Mutating a nanobody against bacterial ribosomal protein bS6

The site on bS6, a protein of the small ribosomal subunit, posed a mixed chemical problem. Its strands exposed hydrophobic side chains among acidic and basic ones, with an acidic tail alongside, so a binder had to cover nonpolar surface without leaving buried charges unpaired. All structures and binding outcomes described here were computed rather than measured.

Target sequence: MRPYELMVLIHPDTEEVKAQVDEISEVIKGLGGEFLKADIWGKRRLAYPVNKQIEGYYALLDFNLEPSKVSEIDRLLKLRDRVLRHLIVRLDEE

Starting nanobody: QVQLVETGGGLVQPGGSLRLSCTASGFTVRYSTMTWYRQAPGKQRELVAVIIANGNETNYTDSVRGRFTISRDNTKNMVYLQMNSLKPEDTAVYYCNVHRYDSWGQGTQVTVSS

A model of the two together, with the target as the first chain:
Amino acid sequence: MRPYELMVLIHPDTEEVKAQVDEISEVIKGLGGEFLKADIWGKRRLAYPVNKQIEGYYALLDFNLEPSKVSEIDRLLKLRDRVLRHLIVRLDEE
Amino acid sequence: QVQLVETGGGLVQPGGSLRLSCTASGFTVRYSTMTWYRQAPGKQRELVAVIIANGNETNYTDSVRGRFTISRDNTKNMVYLQMNSLKPEDTAVYYCNVHRYDSWGQGTQVTVSS
């Protein structure tokens, strides 16, 4: 397993932001990942518009996962309509 | 052991500048999401600036946007907050934080007063 951090930008009109983040954490666990924590930073103004939104909720999720499973998270996040953008970063260097 | 040490605070006049430094040990700032928070007396701690792991994506709270710049020096394992056009409202203890390890420094006091 390797250390990862997922940043998600969630649509500003989302009423249950924590529920969205909790669902993503369950996806990580379902792939055999070790979920460590999530922080939700509230609604923030964006440096540039994303899908015509000038605001969004930032959430950061830290976890450990097999590298072969990372593309599955990437694909599943692209299917979520409330997720405007995401970034998965490997936190160690090979 | 993860440690963060903030330096560079002080007393400055309105309109002045300060550069805060955060020295990190026990992890690599290049691959870490780093944040600056501040807490004024009687207020809750608020996010000031963030720089996302392994990249240059940054974000700022609205009251400092255009005046403050977060950056990192991966060779020195340090994070900076350049604070320009300082206002009395910026007076606070400033804290460096690393998201993954939920670790904080002791803070550095910034006081903006004439």

Numbering ran sequentially along each chain, not by an antibody scheme. Each round mutated the reference, meaning the best nanobody so far, and mutations were carried forward only where stated.

1. I52T/D102K changed the binder's Ile52 in CDR2, which grazed target Met7, Leu60 and Leu87, and Asp102 in CDR3, which formed a salt bridge with target Lys37. The model indicated greatly impaired binding. Thr52 held no lasting contact, and Lys102 lay against Lys37. Lost hydrophobic surface and charge repulsion were both plausible causes.

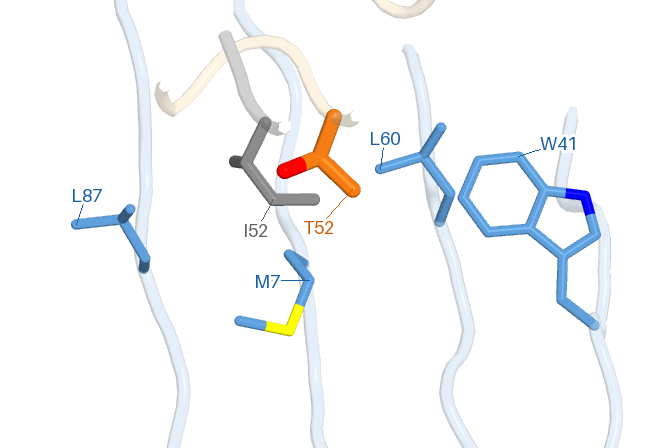
I52T, with the old side chain in gray, the new one in orange, and target Met7, Trp41, Leu60 and Leu87 in blue. The close-ups each come from a single predicted structure, whose polar contacts are dashed; the text counts only contacts that most of the models share.

2. T33M/H99Y replaced Thr33 in CDR1, hydrogen-bonded to target Glu5, and His99 in CDR3, hydrogen-bonded to target Glu5, Asp39 and Asp62. Predicted affinity went down. Met33 touched Glu5, Trp41 and Leu60, while Tyr99 bonded to Asp39 and the Leu60 backbone. The added bulk apparently did not repay the hydrogen bonds lost at Glu5 and Asp62.

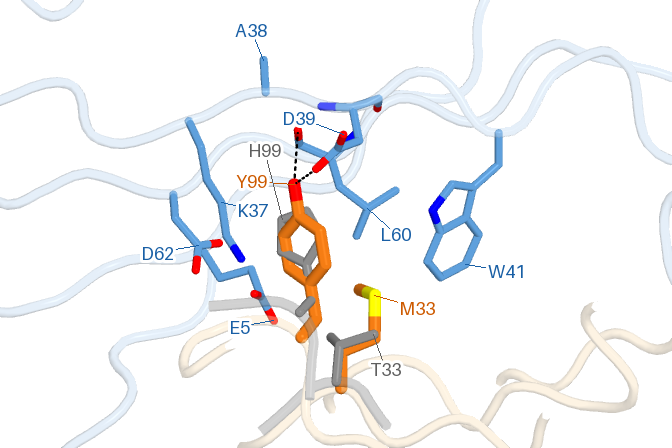
T33M/H99Y beside target Glu5, Asp39, Trp41, Leu60 and Asp62.

3. Y31Q altered Tyr31 in CDR1, which rested against target Leu91 and Glu93. In the prediction, it seemed not to matter for binding. Gln31 hydrogen-bonded to the Glu93 backbone, perhaps an even trade for the ring's packing.

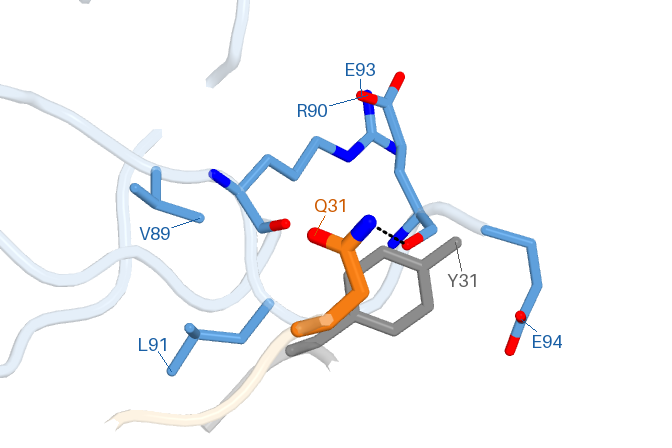
Y31Q near target Leu91, Glu93 and Glu94.

4. E57Q/R100K changed Glu57 in CDR2, salt-bridged to target Arg85, and Arg100 in CDR3. That arginine paired with target Asp62, touched Pro3 and Leu91, and hydrogen-bonded to Asn64 and the Tyr4 and Phe63 backbones. The computed effect was strongly unfavorable. Gln57 lost the bridge, and Lys100 retained only Leu91. Lysine probably could not reproduce the hydrogen bonding of arginine's broad guanidinium group, although the mutations were not separated.

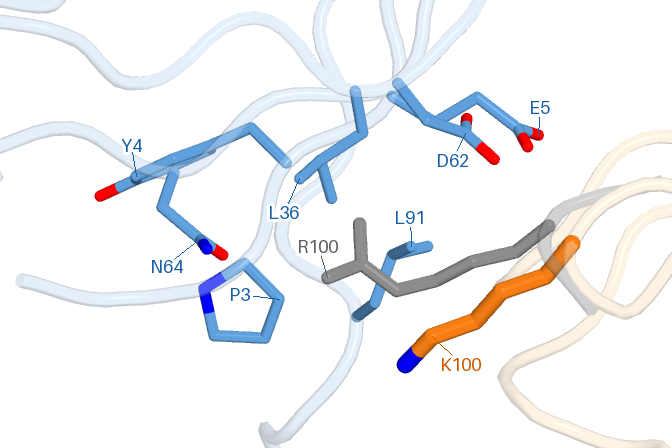
R100K among target Pro3, Tyr4, Asp62, Asn64 and Leu91.

5. Y31R returned to the tyrosine lying on target Leu91 and Glu93. The variant was expected to surpass the reference in binding, and it became the new reference. Arg31 kept both contacts and added a salt bridge to Glu93 and a hydrogen bond to its backbone, while binder Arg30 reached the target's Glu94 backbone. Since neutral glutamine had brought no gain, positive charge facing the acidic tail was the likely benefit.

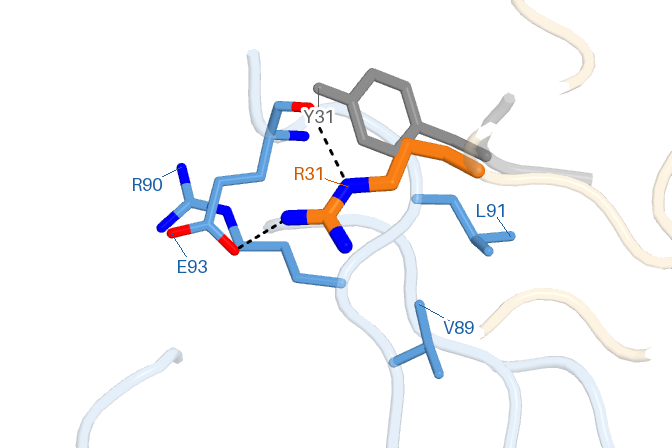
Y31R beside target Val89, Arg90, Leu91 and Glu93.

6. H99W replaced the histidine that, in this reference, bonded to target Glu5 and Asp62 and lay against Lys37, Asp39 and Leu60. Model output showed impaired binding. Trp99 spread over more of the sheet and bonded to Asp39, but gave up the Glu5 and Asp62 bonds. Binder Arg100 also lost target Pro3 and Tyr4, and binder Leu47 left target Trp41, suggesting that the large ring disturbed the surrounding fit.

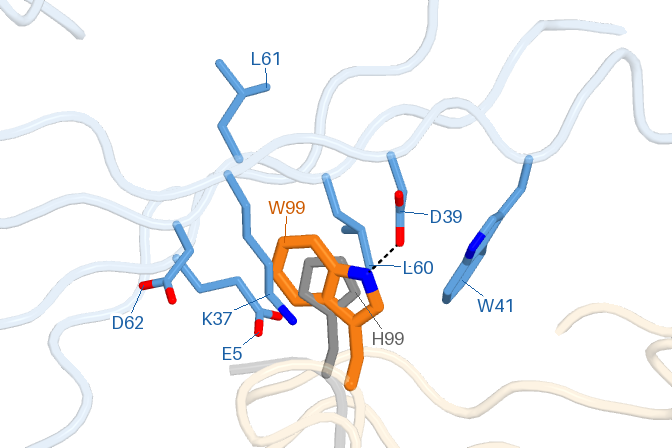
H99W among target Glu5, Lys37, Asp39, Trp41 and Asp62.

7. T35R/I52L changed Thr35 in CDR1, which only brushed target Trp41, and Ile52, which now leaned on that ring. Predicted affinity stayed about the same. Arg35 formed a salt bridge with target Asp39, and Leu52 touched Met7 and Trp41. These gains may have been offset by the loss of hydrogen bonds from binder His99 to target Glu5 and from binder Glu57 to target Tyr58.

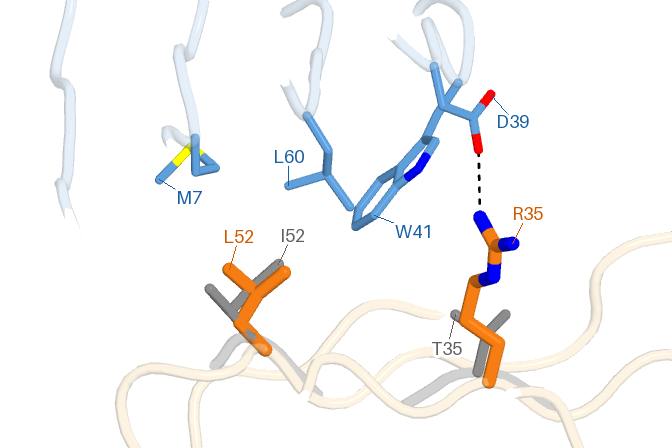
T35R/I52L near target Met7, Asp39, Trp41 and Leu60.

8. R31Y/H99R exchanged the arginine paired with target Glu93 and the histidine bonded to target Glu5 and Asp62. The pair seemed to hurt modelled binding severely. Tyr31 lost the Glu93 bridge, and Arg99 bridged to target Glu5, Asp39 and Asp62 but sat close to the positive Lys37. Undoing round 5 probably cost something, and repulsion or crowding at position 99 may have added to it.

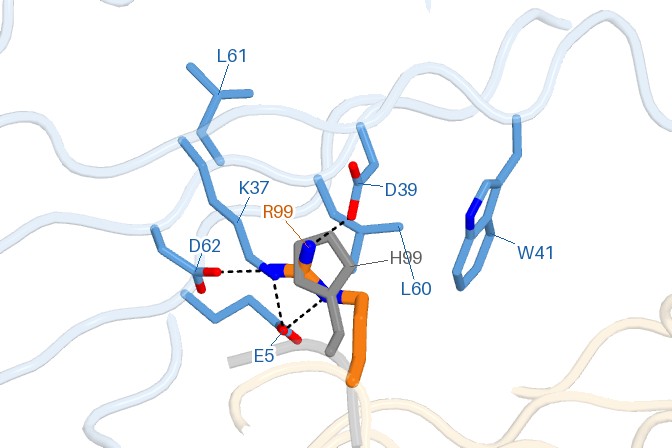
H99R among target Glu5, Lys37, Asp39 and Asp62.

9. R30K/R100K replaced Arg30 in CDR1, bonded to the target's Glu94 backbone, and Arg100, bonded to target Asn64 and the Phe63 backbone. The prediction was strongly unfavorable. Lys30 merely touched Glu94, and Lys100 only Leu91. Charge was conserved while the hydrogen bonds vanished, which suggested that arginine's shape mattered at one or both positions.

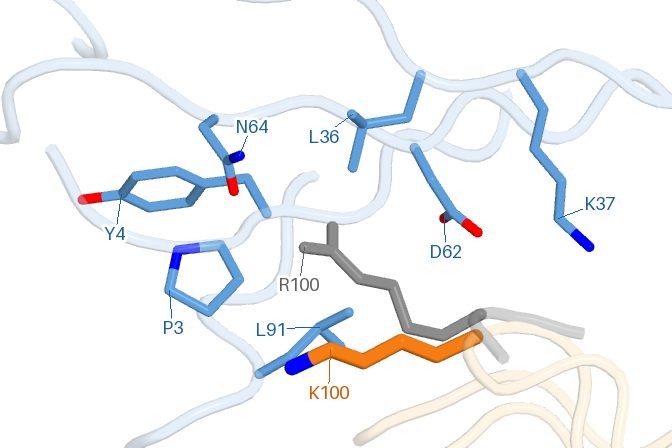
R100K near target Pro3, Asp62, Asn64 and Leu91.

10. N59L/R100K combined the same Arg100 substitution with replacement of Asn59 in CDR2, which bonded to the target's Arg45 backbone. The variant was expected to fall short of the reference in binding. Leu59 settled against target Trp41 and Tyr58, and binder Thr61 gained a bond to target Arg44, but Lys100 again kept only Leu91. That recurring loss made R100K the main suspect, though it was never tried alone.

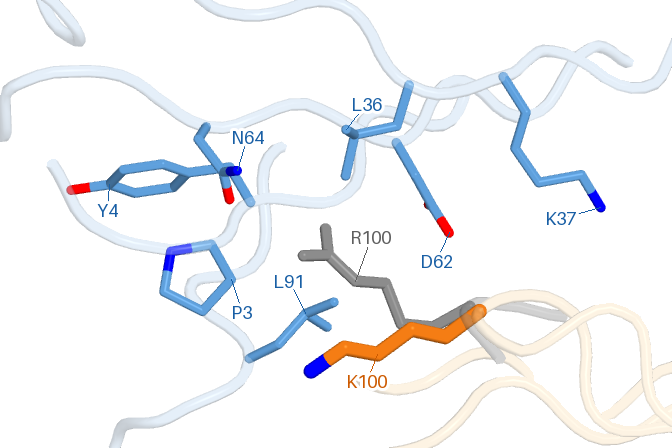
R100K with target Pro3, Tyr4, Asp62, Asn64 and Leu91.

11. E57I removed the glutamate that bonded to target Tyr58 and paired with Arg85. The model reported essentially unaltered binding. Ile57 only skimmed those residues, while binder Ile52 gained contact with Tyr58. The salt bridge was apparently worth little, as is common when water competes for the charges.

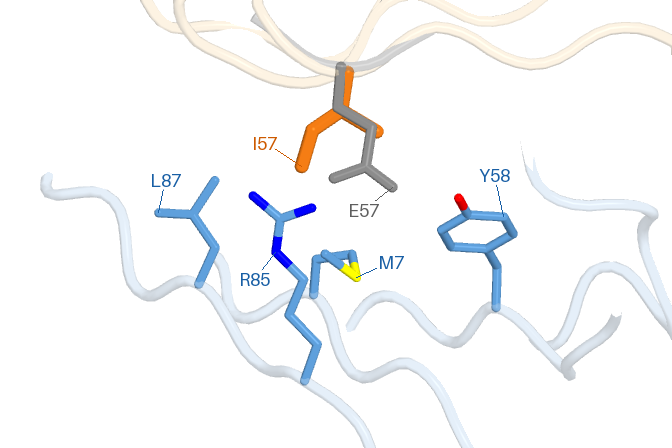
E57I beside target Met7, Tyr58, Arg85 and Leu87.

12. A53G/H99S shortened Ala53 in CDR2, which touched target Val89, and His99, bonded to target Glu5 and Asp62. Predicted affinity went up, and the variant became the reference. Gly53 made only glancing contact, while Ser99 kept the Asp62 bond and its backbone bond to target Lys37. Binder Thr33 added a backbone bond to target Glu5, and binder Arg31 reached target Val89 and Arg90. Smaller residues may have let CDR1 seat more closely, but neither mutation could be credited alone.

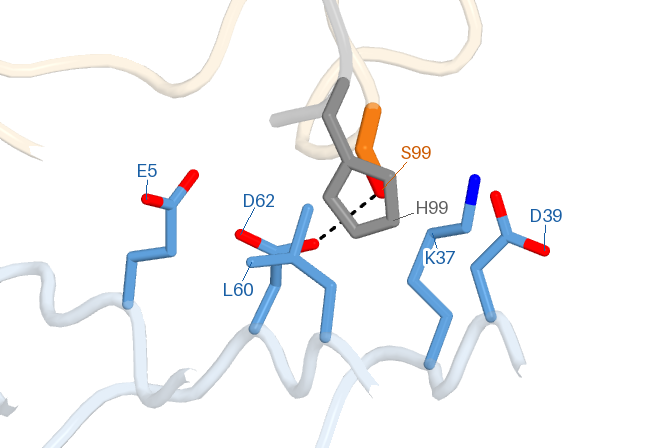
H99S among target Glu5, Lys37, Asp39, Leu60 and Asp62.

13. T28S/D102N changed Thr28 in CDR1, which had no stable target contact, and Asp102, the partner of target Lys37. The pair seemed to make no real difference to predicted binding. Ser28 stayed clear of the target and Asn102 hardly met Lys37, so this salt bridge also looked dispensable.

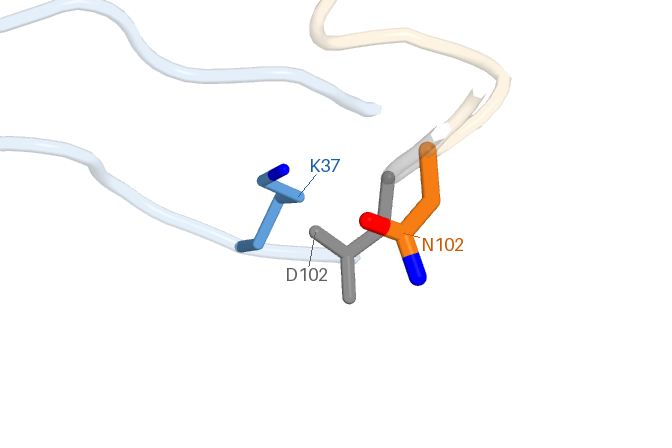
D102N next to target Lys37.

14. R31Y/S32R replaced Arg31, engaged with target Val89, Arg90, Leu91 and Glu93, and its neighbor Ser32, which grazed target Glu5 and Leu91. The computed effect was unfavorable. Tyr31 kept only Val89, Arg32 bonded to the Leu91 backbone, and binder Arg30 lost its bond to target Glu94. An arginine one position along apparently could not substitute for one paired with Glu93.

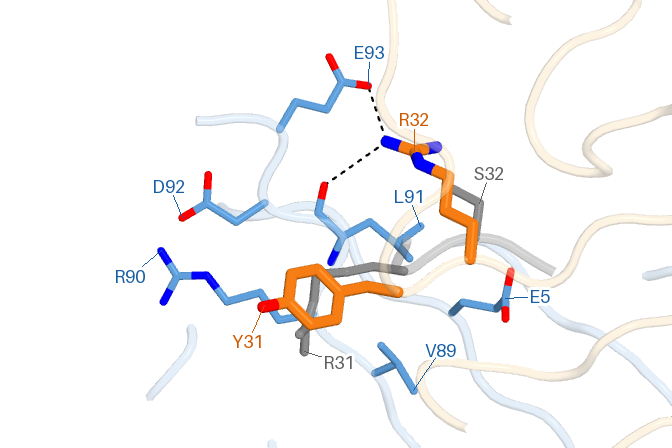
R31Y/S32R beside target Glu5, Val89, Leu91 and Glu93.

15. R30Y/E57T altered Arg30, bonded to the backbone of target Glu93 and Glu94, and Glu57, the partner of target Tyr58 and Arg85. The variant was expected to bind less well than the reference. Tyr30 made no persistent contact, and Thr57 only brushed target Met7 and Arg85. Because position 57 had tolerated isoleucine, release of the acidic tail was the likelier cause, though unproven.

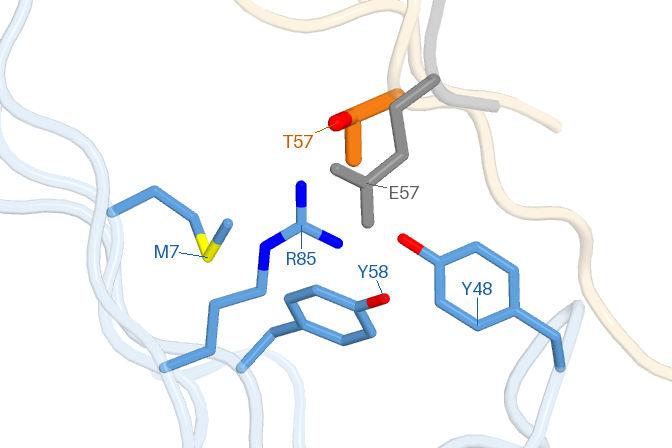
E57T near target Met7, Tyr48, Tyr58 and Arg85.

16. T33I changed the threonine that bonded to target Glu5 through both side chain and backbone and lay against Trp41 and Leu60. The model returned greatly impaired binding. Ile33 touched Glu5, Met7 and Leu60 without those hydrogen bonds. This single mutation suggested that covering the Glu5 carboxylate with hydrocarbon in place of a hydroxyl was costly.

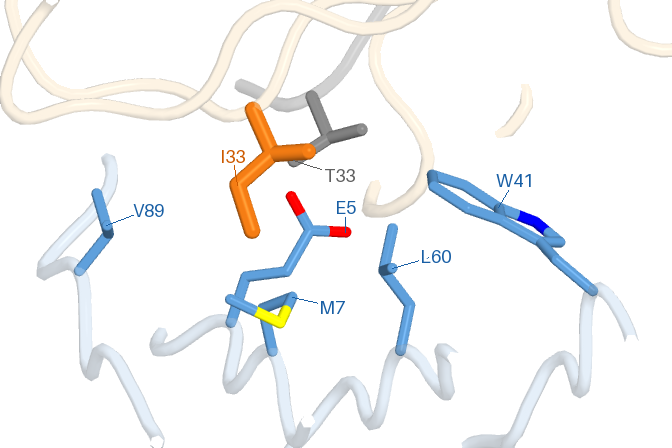
T33I among target Glu5, Met7, Trp41 and Leu60.

17. T28S/N54P changed Thr28, still without a target partner, and Asn54 in CDR2, which rested on target Val89. Predicted affinity rose, and the variant became the reference. Ser28 made no stable contact and Pro54 still touched Val89, so the contacts did not explain the gain. Proline may have stiffened the loop, but its effect was not isolated.

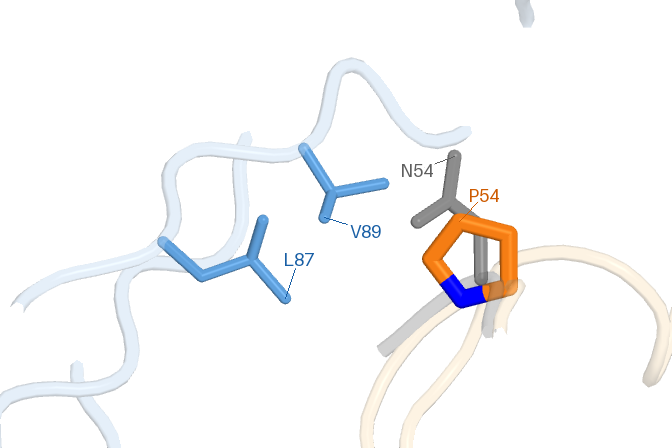
N54P beside target Leu87 and Val89.

18. S32K/T33R replaced Ser32, in light contact with target Glu5 and Leu91, and Thr33, bonded to Glu5. The pair seemed to hurt computed binding badly. Lys32 bonded to the Leu91 backbone, and Arg33 formed salt bridges with target Glu5 and Asp39, but binder Arg30, Arg31 and Ile52 each lost a contact. As with methionine and isoleucine, a larger residue at position 33 probably spoiled the close fit to Glu5, even with a complementary charge.

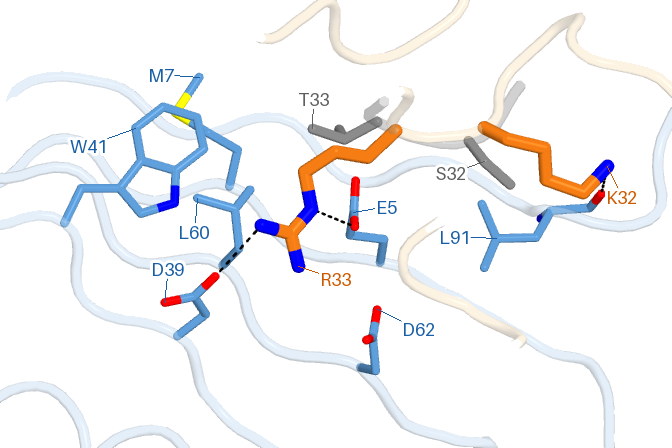
S32K/T33R near target Glu5, Asp39, Leu60 and Leu91.

The best design came from round 17 and carried T28S/Y31R/A53G/N54P/H99S. It was predicted to bind far better than the start, with a confidently modelled interface.

Final nanobody: QVQLVETGGGLVQPGGSLRLSCTASGFSVRRSTMTWYRQAPGKQRELVAVIIGPGNETNYTDSVRGRFTISRDNTKNMVYLQMNSLKPEDTAVYYCNVSRYDSWGQGTQVTVSS

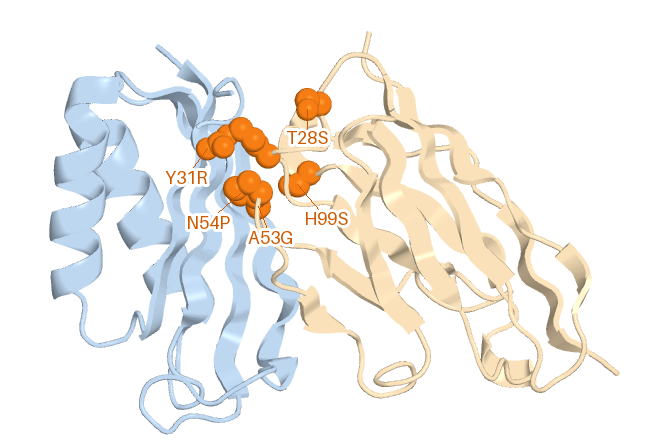
The final complex, with the target in pale blue, the binder in pale orange, and side chains differing from the start as orange spheres.

The predictions favored an interface carried by a small hydroxyl and well-placed arginines. Binder Thr33 served target Glu5 and Arg31 served target Glu93, both supported by single mutations. Paired mutations pointed to Arg30 along the acidic tail and Arg100 beside target Asp62, Phe63 and Asn64. They also favored a small polar residue at binder position 99 together with Gly53, and Pro54 together with Ser28. Hydrophobic binder residues Leu47, Val50 and Ile52 covered target Trp41, whereas the salt bridges from positions 57 and 102 appeared optional. The changes to avoid were bulk at 33 or 99, lysine in place of Arg100, and loss of the arginines facing the tail. Extra salt bridges to the acids on the sheet brought no predicted gain in any variant that made them.